Biochemist: How does a binder cover a hydrophobic patch with carboxylates all around it? That is the problem at this site on the N-terminal MTTase domain of RimO, the ribosomal protein uS12 methylthiotransferase of Desulfosudis oleivorans.

The target sequence is: MKVHLTSLGCAKNQVDSELMLGAFAAEGLTVCDDPAGADVLVVNTCAFIEDAVNEAVDTILALARYKSEGSCRRLIVCGCLPERFGEELAGALPEADFFFGTGAYHRVIEAVAGKES

The starting minibinder, 71 residues long, is: DDDDDEYLFYKIVKFLKKNGGDFDFVVKSFSPAQKRAFAIEMREFLKKNSEKEAILREARKLLLIFFAKLK

In silico complex, binder last:
Amino acid sequence: MKVHLTSLGCAKNQVDSELMLGAFAAEGLTVCDDPAGADVLVVNTCAFIEDAVNEAVDTILALARYKSEGSCRRLIVCGCLPERFGEELAGALPEADFFFGTGAYHRVIEAVAGKES
Amino acid sequence: DDDDDEYLFYKIVKFLKKNGGDFDFVVKSFSPAQKRAFAIEMREFLKKNSEKEAILREARKLLLIFFAKLK
Repeated sequence: MKVHLTSLGCAKNQVDSELMLGAFAAEGLTVCDDPAGADVLVVNTCAFIEDAVNEAVDTILALARYKSEGSCRRLIVCGCLPERFGEELAGALPEADFFFGTGAYHRVIEAVAGKES
Repeated sequence: DDDDDEYLFYKIVKFLKKNGGDFDFVVKSFSPAQKRAFAIEMREFLKKNSEKEAILREARKLLLIFFAKLK
């Protein structure tokens, strides 16, 4: 099981991303540098300003191509974008499989490890 | 004009729905003024861009940006 994490935005998001990467390794997952070879893609998003929303959406759509053209079976979006937009985001960005807010990192880890329903 | 702008907003939401994006929640959330403001920006994009995928991508980004301003 190979997981790739893309961390967008601020230093707070980077800290949360590092915690998630440590947890992935603790679960016995392979953290990889190349999204093309990953089975699971995680994007930790920022959405405080328009440029951050633009970057997050562009990144999600670019990574979603690995679901059809690569190894990716699951695209997970977490952080500020799903925190701000809530459940409506699933309809807006159907390319992603899971959305988790800023306080839900254990759920991200469970979804990557295959424990989240 | 204001009616043309609001009409463009609804056309874009319908276009997105046909192409896999469900933005019905903005129809309920946006005021007429916000629908027109979105349409003004979207019209400027359409003057320079005719590719379907670029239009879909920009429309989703703009709707999410405008929705974020409500929050």

Structural biologist: It has to bury nonpolar surface while leaving the charges either paired or solvated. All structures and outcomes here are computed, with a prediction model's rating of the interface deciding each verdict and no assay involved. Each mutant is made from, and compared with, the best design so far, called the reference.

Biochemist: Take p.Phe25His with p.Ala68Glu. Binder Phe25, in helix 2, rests against target Glu88. Binder Ala68, in helix 4, touches target Phe85 and hydrogen bonds through its backbone to Arg84. What happens?

Structural biologist: The mutant ranks far lower, with no reliable binding pose. A carboxylate may fit poorly beside target Phe85, but the two mutations can't be separated here.

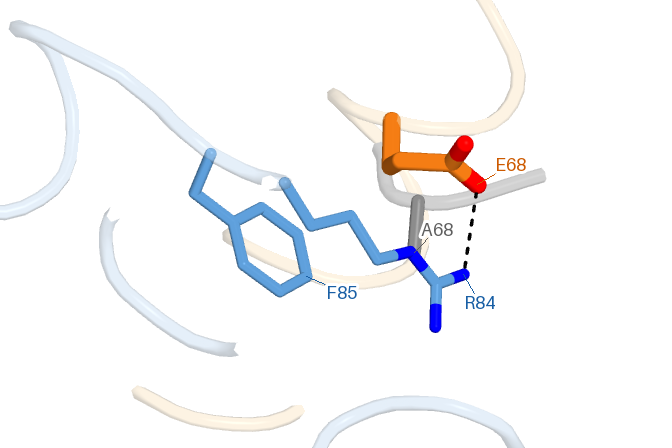
Binder p.Ala68Glu beside target Arg84 and Phe85, with the old side chain gray, the new one orange and target residues blue. Here and below, any dashes link polar atoms that lie close in one sampled model; a bond that most other predictions lack is treated as absent in the text.

Biochemist: What about p.Phe25Tyr, beside target Glu88, with p.Leu64Asn? Binder Leu64 extends from helix 4 onto target Phe85 and Leu89.

Structural biologist: The pair is predicted to weaken binding greatly, and the binder's placement becomes uncertain. An amide on that nonpolar patch is a plausible cause, though the tyrosine may contribute.

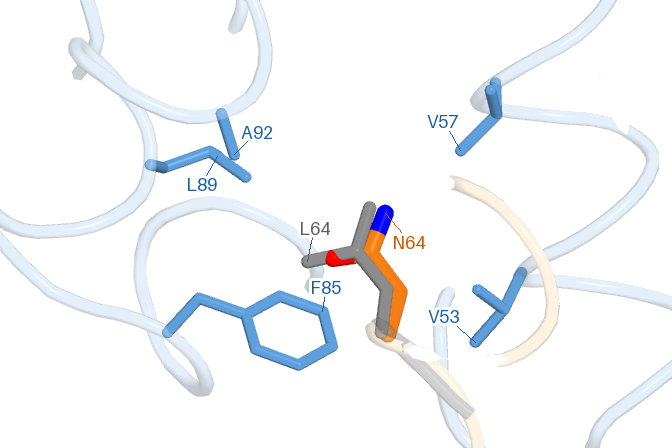
Binder p.Leu64Asn, laid onto the reference pose, near target Val57, Phe85 and Leu89.

Biochemist: And p.Leu64Val alone, at the same contact with target Phe85 and Leu89?

Structural biologist: It is a far poorer predicted binder, again without a trustworthy pose. Hydrophobicity alone seems insufficient: valine is shorter, and its beta branch suits a helix less well.

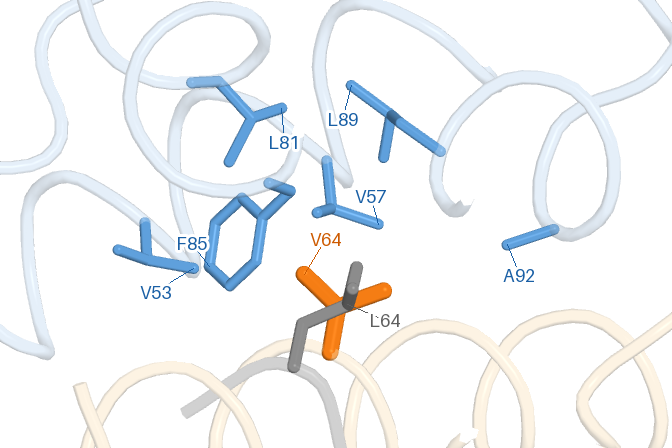
Binder p.Leu64Val among target Val53, Val57, Leu81, Phe85 and Leu89.

Biochemist: How does p.Leu64Glu fare with p.Ile65Asn? The neighboring binder Ile65 lies against target Glu50 and Val53.

Structural biologist: The modelled interface deteriorates severely, leaving no dependable contacts to read. Two polar groups are probably costly to strip of water on this surface.

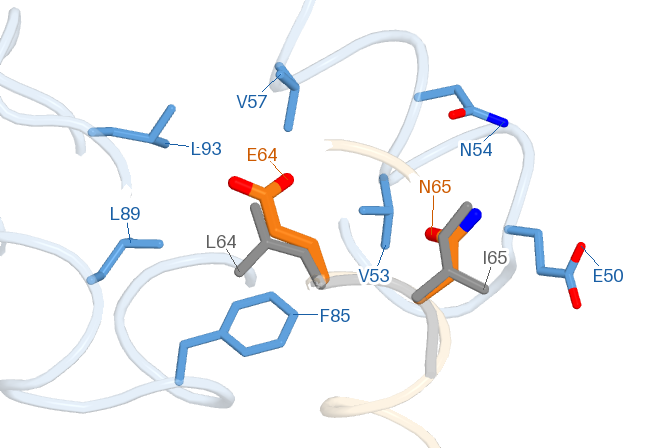
Binder p.Leu64Glu and p.Ile65Asn, laid onto the reference pose, near target Glu50, Val53, Phe85 and Leu89.

Biochemist: Suppose those two packing residues change through p.Leu64Val and p.Ile65Met.

Structural biologist: That mutant ranks far lower and can't be placed with confidence. The valine does this by itself, so we learn only that methionine doesn't rescue it.

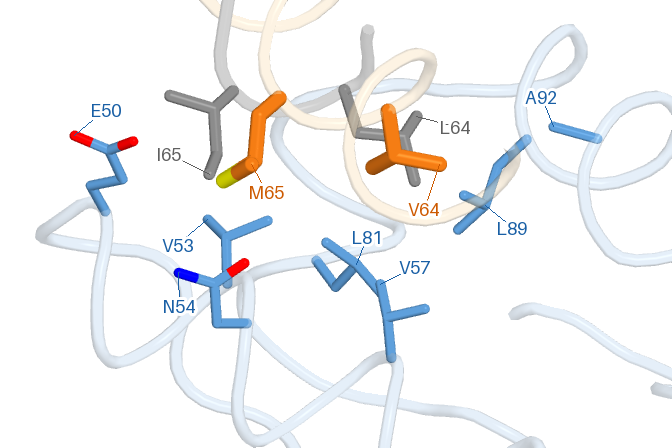
Binder p.Leu64Val and p.Ile65Met near target Glu50, Val53, Val57 and Leu89.

Biochemist: What does p.Phe25Asn do, replacing the ring that lies on target Glu88?

Structural biologist: It is predicted to weaken binding. The asparagine only grazes Glu88, which binder Phe67 now touches, and binder Asp22 loses its packing against target Gly91. A small amide likely can't cover the glutamate's methylenes as a ring does.

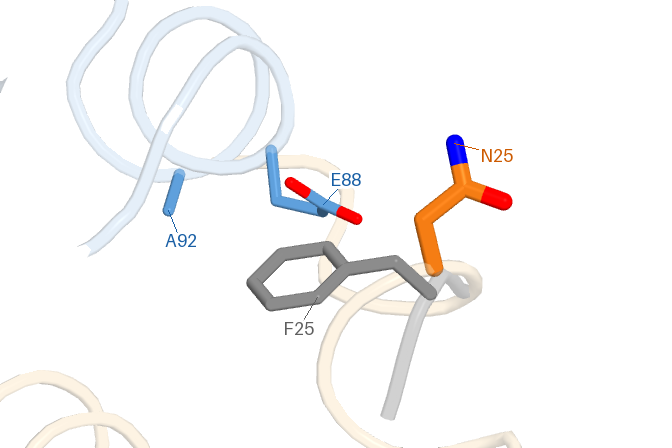
Binder p.Phe25Asn beside target Glu88 and Ala92.

Biochemist: The binder's C-terminal Lys71 just brushes target Arg84. What of the charge reversal p.Lys71Asp?

Structural biologist: The ranking is essentially unchanged, so the reference stays. The aspartate finds no lasting partner, suggesting that charge matters little here.

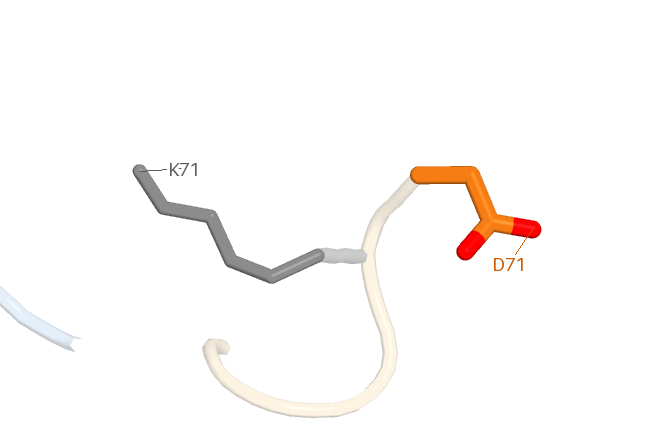
Binder p.Lys71Asp, with the old binder laid onto the new pose and no target residue close enough to draw.

Biochemist: And p.Phe25Ser, back at the contact with target Glu88?

Structural biologist: It ranks lower. Serine keeps no consistent target contact; binder Phe67 again meets Glu88, and binder Asp22 stops packing against target Gly91. The ring may help seat the adjacent loop.

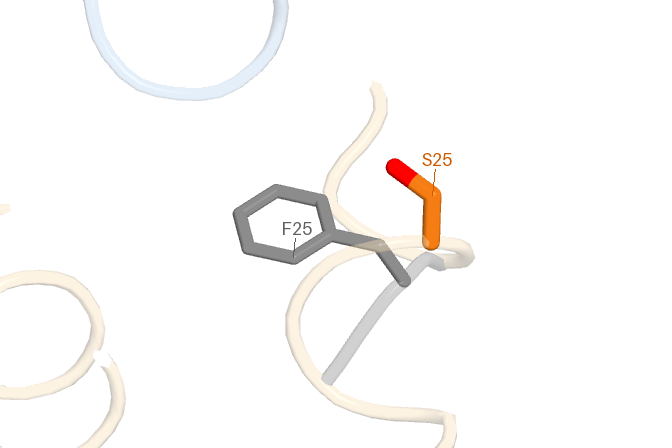
Binder p.Phe25Ser, with the old binder laid onto the new pose and no target residue within drawing range.

Biochemist: In that loop, binder Phe23 sits on target Ala92. How does p.Phe23Val compare?

Structural biologist: It is a poorer predicted binder. Valine only skims target Gly91 and Ala92. Binder Arg60 and Leu64 gain contacts along target Ala92 to Pro94, but binder Asp22, Arg60 and Lys61 lose packing against target Gly91, Leu61 and Asn54, respectively. The smaller side chain seems to let the binder shift.

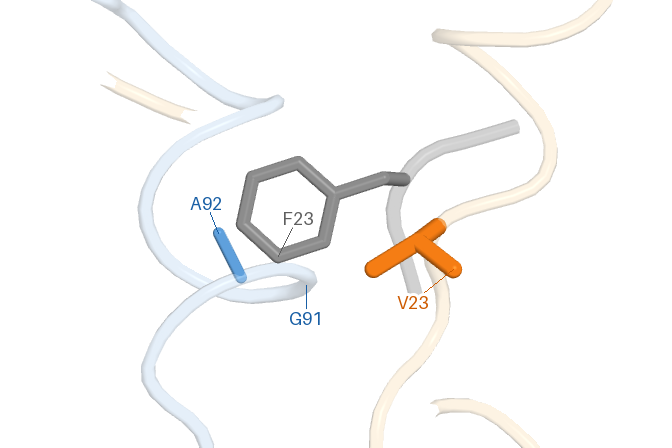
Binder p.Phe23Val beside target Gly91 and Ala92.

Biochemist: What if p.Phe23Val, over target Ala92, comes with p.Lys71Arg, near target Arg84?

Structural biologist: This also ranks below the reference. The arginine forms a salt bridge with target Glu88, but the valine still makes scant contact, and binder Arg60 loses its hydrogen bond to the target Ala92 backbone. An ion pair at the edge apparently can't replace the ring.

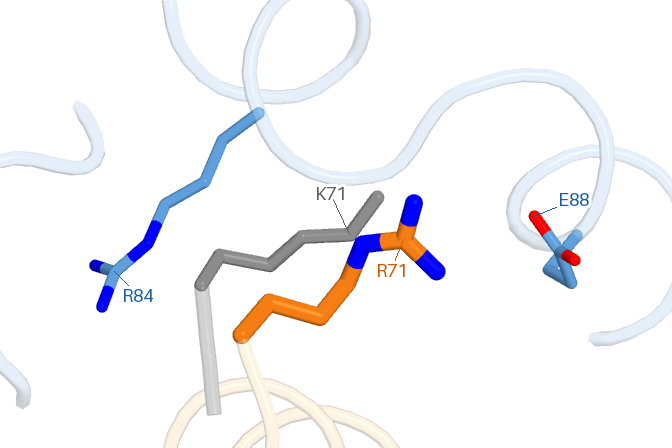
Binder p.Lys71Arg with target Arg84 and Glu88.

Biochemist: Consider p.Leu64Pro with p.Ile65Val, where helix 4 meets target Phe85, Leu89, Glu50 and Val53.

Structural biologist: Predicted binding weakens sharply, and no convincing pose emerges. Proline lacks a backbone NH and probably distorts the helix; the valine's share is unknown.

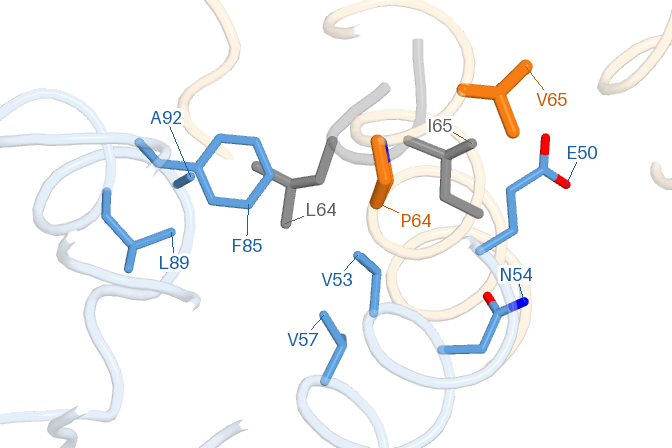
Binder p.Leu64Pro and p.Ile65Val, laid onto the reference pose, near target Glu50, Val53, Phe85 and Leu89.

Biochemist: Earlier in helix 4, binder Arg57 leans on target Leu61. What follows from p.Arg57Thr?

Structural biologist: The modelled interface improves, and this becomes the reference. Threonine keeps the Leu61 contact. Binder Lys71 gains a hydrogen bond to the target Arg84 backbone, while binder Lys61 loses packing against target Asp58. Perhaps a compact, neutral side chain meets the leucine at less cost than a flexible, charged one.

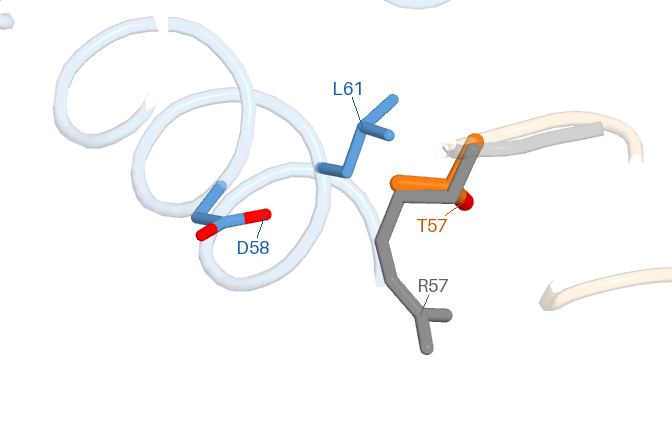
Binder p.Arg57Thr beside target Asp58 and Leu61.

Biochemist: On that background, what about p.Ile65Ala, at the contact with target Glu50 and Val53?

Structural biologist: It ranks lower. Alanine reaches Glu50 but not Val53, and binder Lys71 loses its new hydrogen bond. Uncovering the target valine is the likely cost.

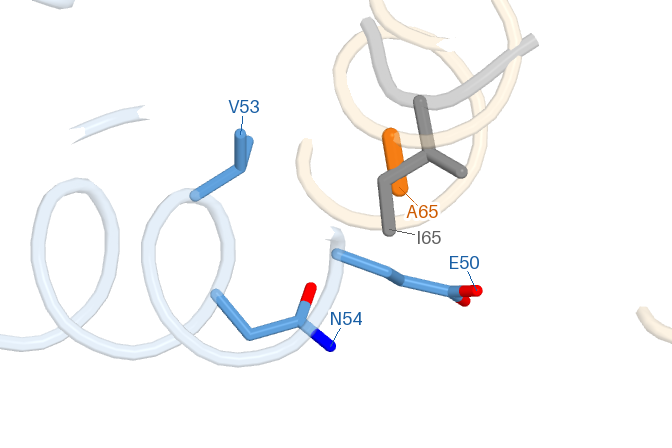
Binder p.Ile65Ala near target Glu50, Val53 and Asn54.

Biochemist: And p.Phe25Trp, changing the ring on target Glu88?

Structural biologist: Predicted binding holds about level, and the mutation isn't kept. Tryptophan and binder Phe67 both touch Glu88, while binder Asp22 loses packing on target Gly91 and binder Ala68 its hydrogen bond to target Arg84. Gains and losses may cancel.

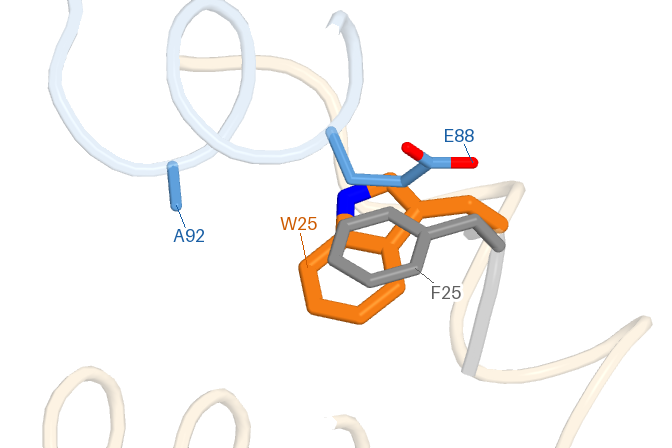
Binder p.Phe25Trp beside target Glu88 and Ala92.

Biochemist: In the reference, binder Lys71 hydrogen bonds to the backbone of target Arg84. What does p.Lys71Gln do?

Structural biologist: It gives a better predicted binder and is carried forward with Thr57. The glutamine makes no persistent target contact in this model, so the contacts don't explain the gain.

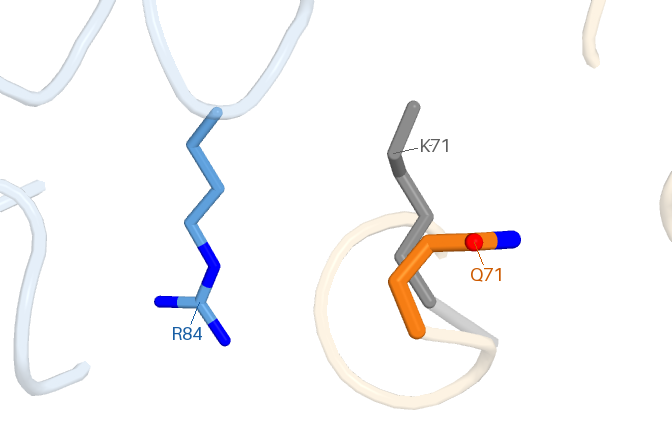
Binder p.Lys71Gln near target Arg84.

Biochemist: How about p.Gly21Ile with p.Asp22Asn? In the binder's loop, Gly21 hardly reaches target Gly91 and Ala92, while Asp22 lies against Gly91 with a hydrogen bond between their backbones.

Structural biologist: Together they are predicted to strengthen binding, and both enter the reference. Binder Ile21 settles on target Ala92 and Pro94, and Asn22 preserves the aspartate's contacts. New nonpolar packing may help, as may removing a negative charge near an acidic surface; neither mutation appears alone.

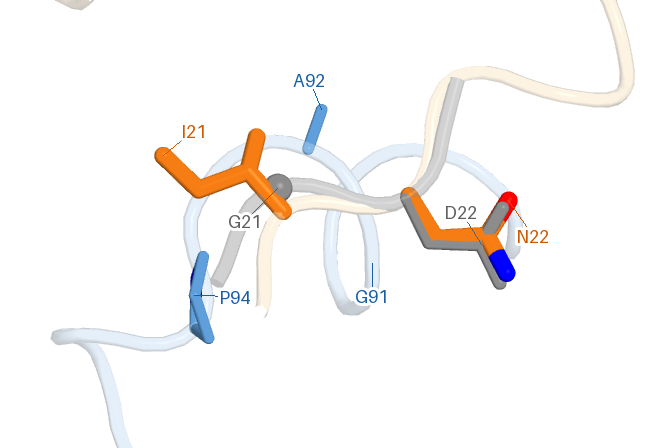
Binder p.Gly21Ile and p.Asp22Asn beside target Gly91, Ala92 and Pro94.

Biochemist: Binder Lys61, in helix 4, runs along target Asn54 and Val57 and forms a salt bridge with Asp58. What happens with p.Lys61Asn?

Structural biologist: The modelled interface deteriorates greatly. Asparagine still touches Val57, but loses Asn54 and offers Asp58 only a hydrogen bond. Binder Thr57 also comes off target Leu61. Lysine's charge and reach probably both matter.

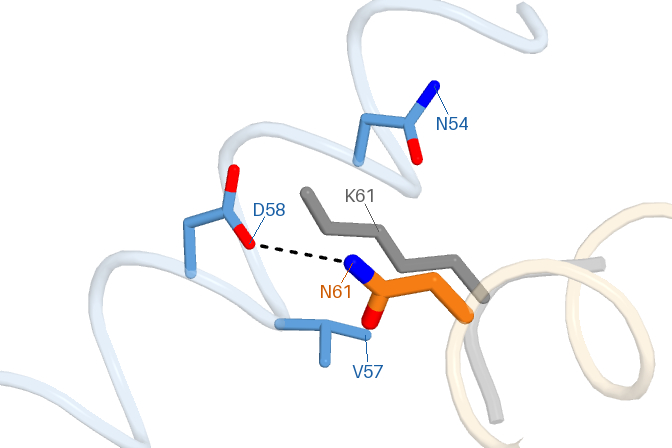
Binder p.Lys61Asn with target Asn54, Val57 and Asp58.

Biochemist: How does p.Phe25Trp fare in the current reference, where the phenylalanine still rests on target Glu88?

Structural biologist: It again ranks about the same, so phenylalanine stays. The indole maintains that contact, and its extra area seems to add little.

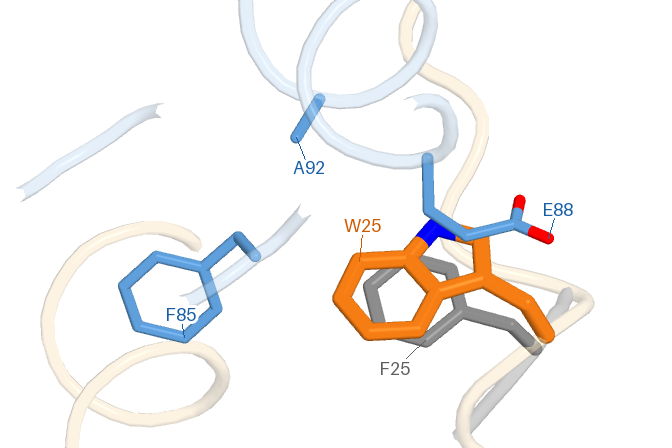
Binder p.Phe25Trp near target Phe85, Glu88 and Ala92.

Biochemist: And p.Phe25His by itself, against the same target glutamate?

Structural biologist: It ranks lower, even though histidine contacts target Glu88 and binder Val26 joins it. Contact alone doesn't account for that; a smaller, more polar ring may simply pack less favorably.

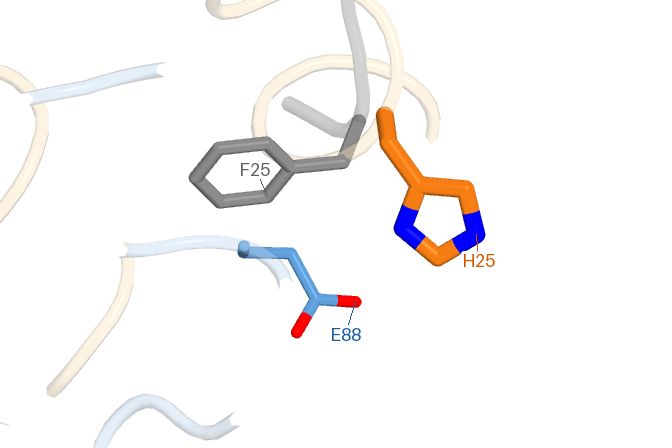
Binder p.Phe25His beside target Glu88.

Biochemist: Which design comes out best overall?

Structural biologist: The one carrying p.Gly21Ile, p.Asp22Asn, p.Arg57Thr and p.Lys71Gln. It ranks far above the start, with a confidently predicted interface.

Its sequence is: DDDDDEYLFYKIVKFLKKNGINFDFVVKSFSPAQKRAFAIEMREFLKKNSEKEAILTEARKLLLIFFAKLQ

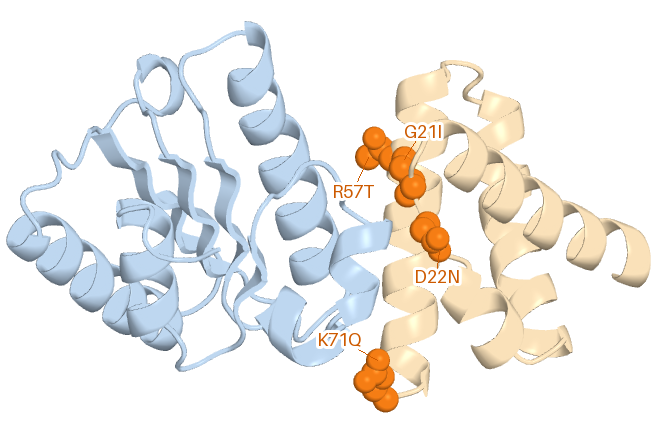
The whole final complex, with the target pale blue, the binder pale orange and side chains that differ from the start as orange spheres.

Biochemist: So what does this target want from a binder?

Structural biologist: The predictions favor a helix with a nonpolar face bordered by positive charges. Binder Leu64, Phe67 and Ala68 gather on target Phe85, and binder Ile65 covers target Val53. Binder Lys61 pairs with target Asp58, where a long cation is preferred to a short amide. Binder Arg60 and Lys69 pair with target Glu95 and Glu50, though no mutant tests them.

Alongside the helix, the models favor binder Phe23 on target Ala92, phenylalanine or tryptophan at binder position 25 over target Glu88, and the binder Ile21 and Asn22 pair along target Gly91 to Pro94. Threonine is preferred to arginine at binder position 57, and glutamine to lysine at 71, where it hydrogen bonds to the target Arg84 backbone in the final model, although that contact isn't consistent.

The predictions argue against shrinking binder Phe23 or Ile65, putting small or polar residues at position 25, and giving up the Lys61 salt bridge. They also strongly favor keeping binder Leu64, since every mutant that replaces it, even with valine alone, loses a reliable pose.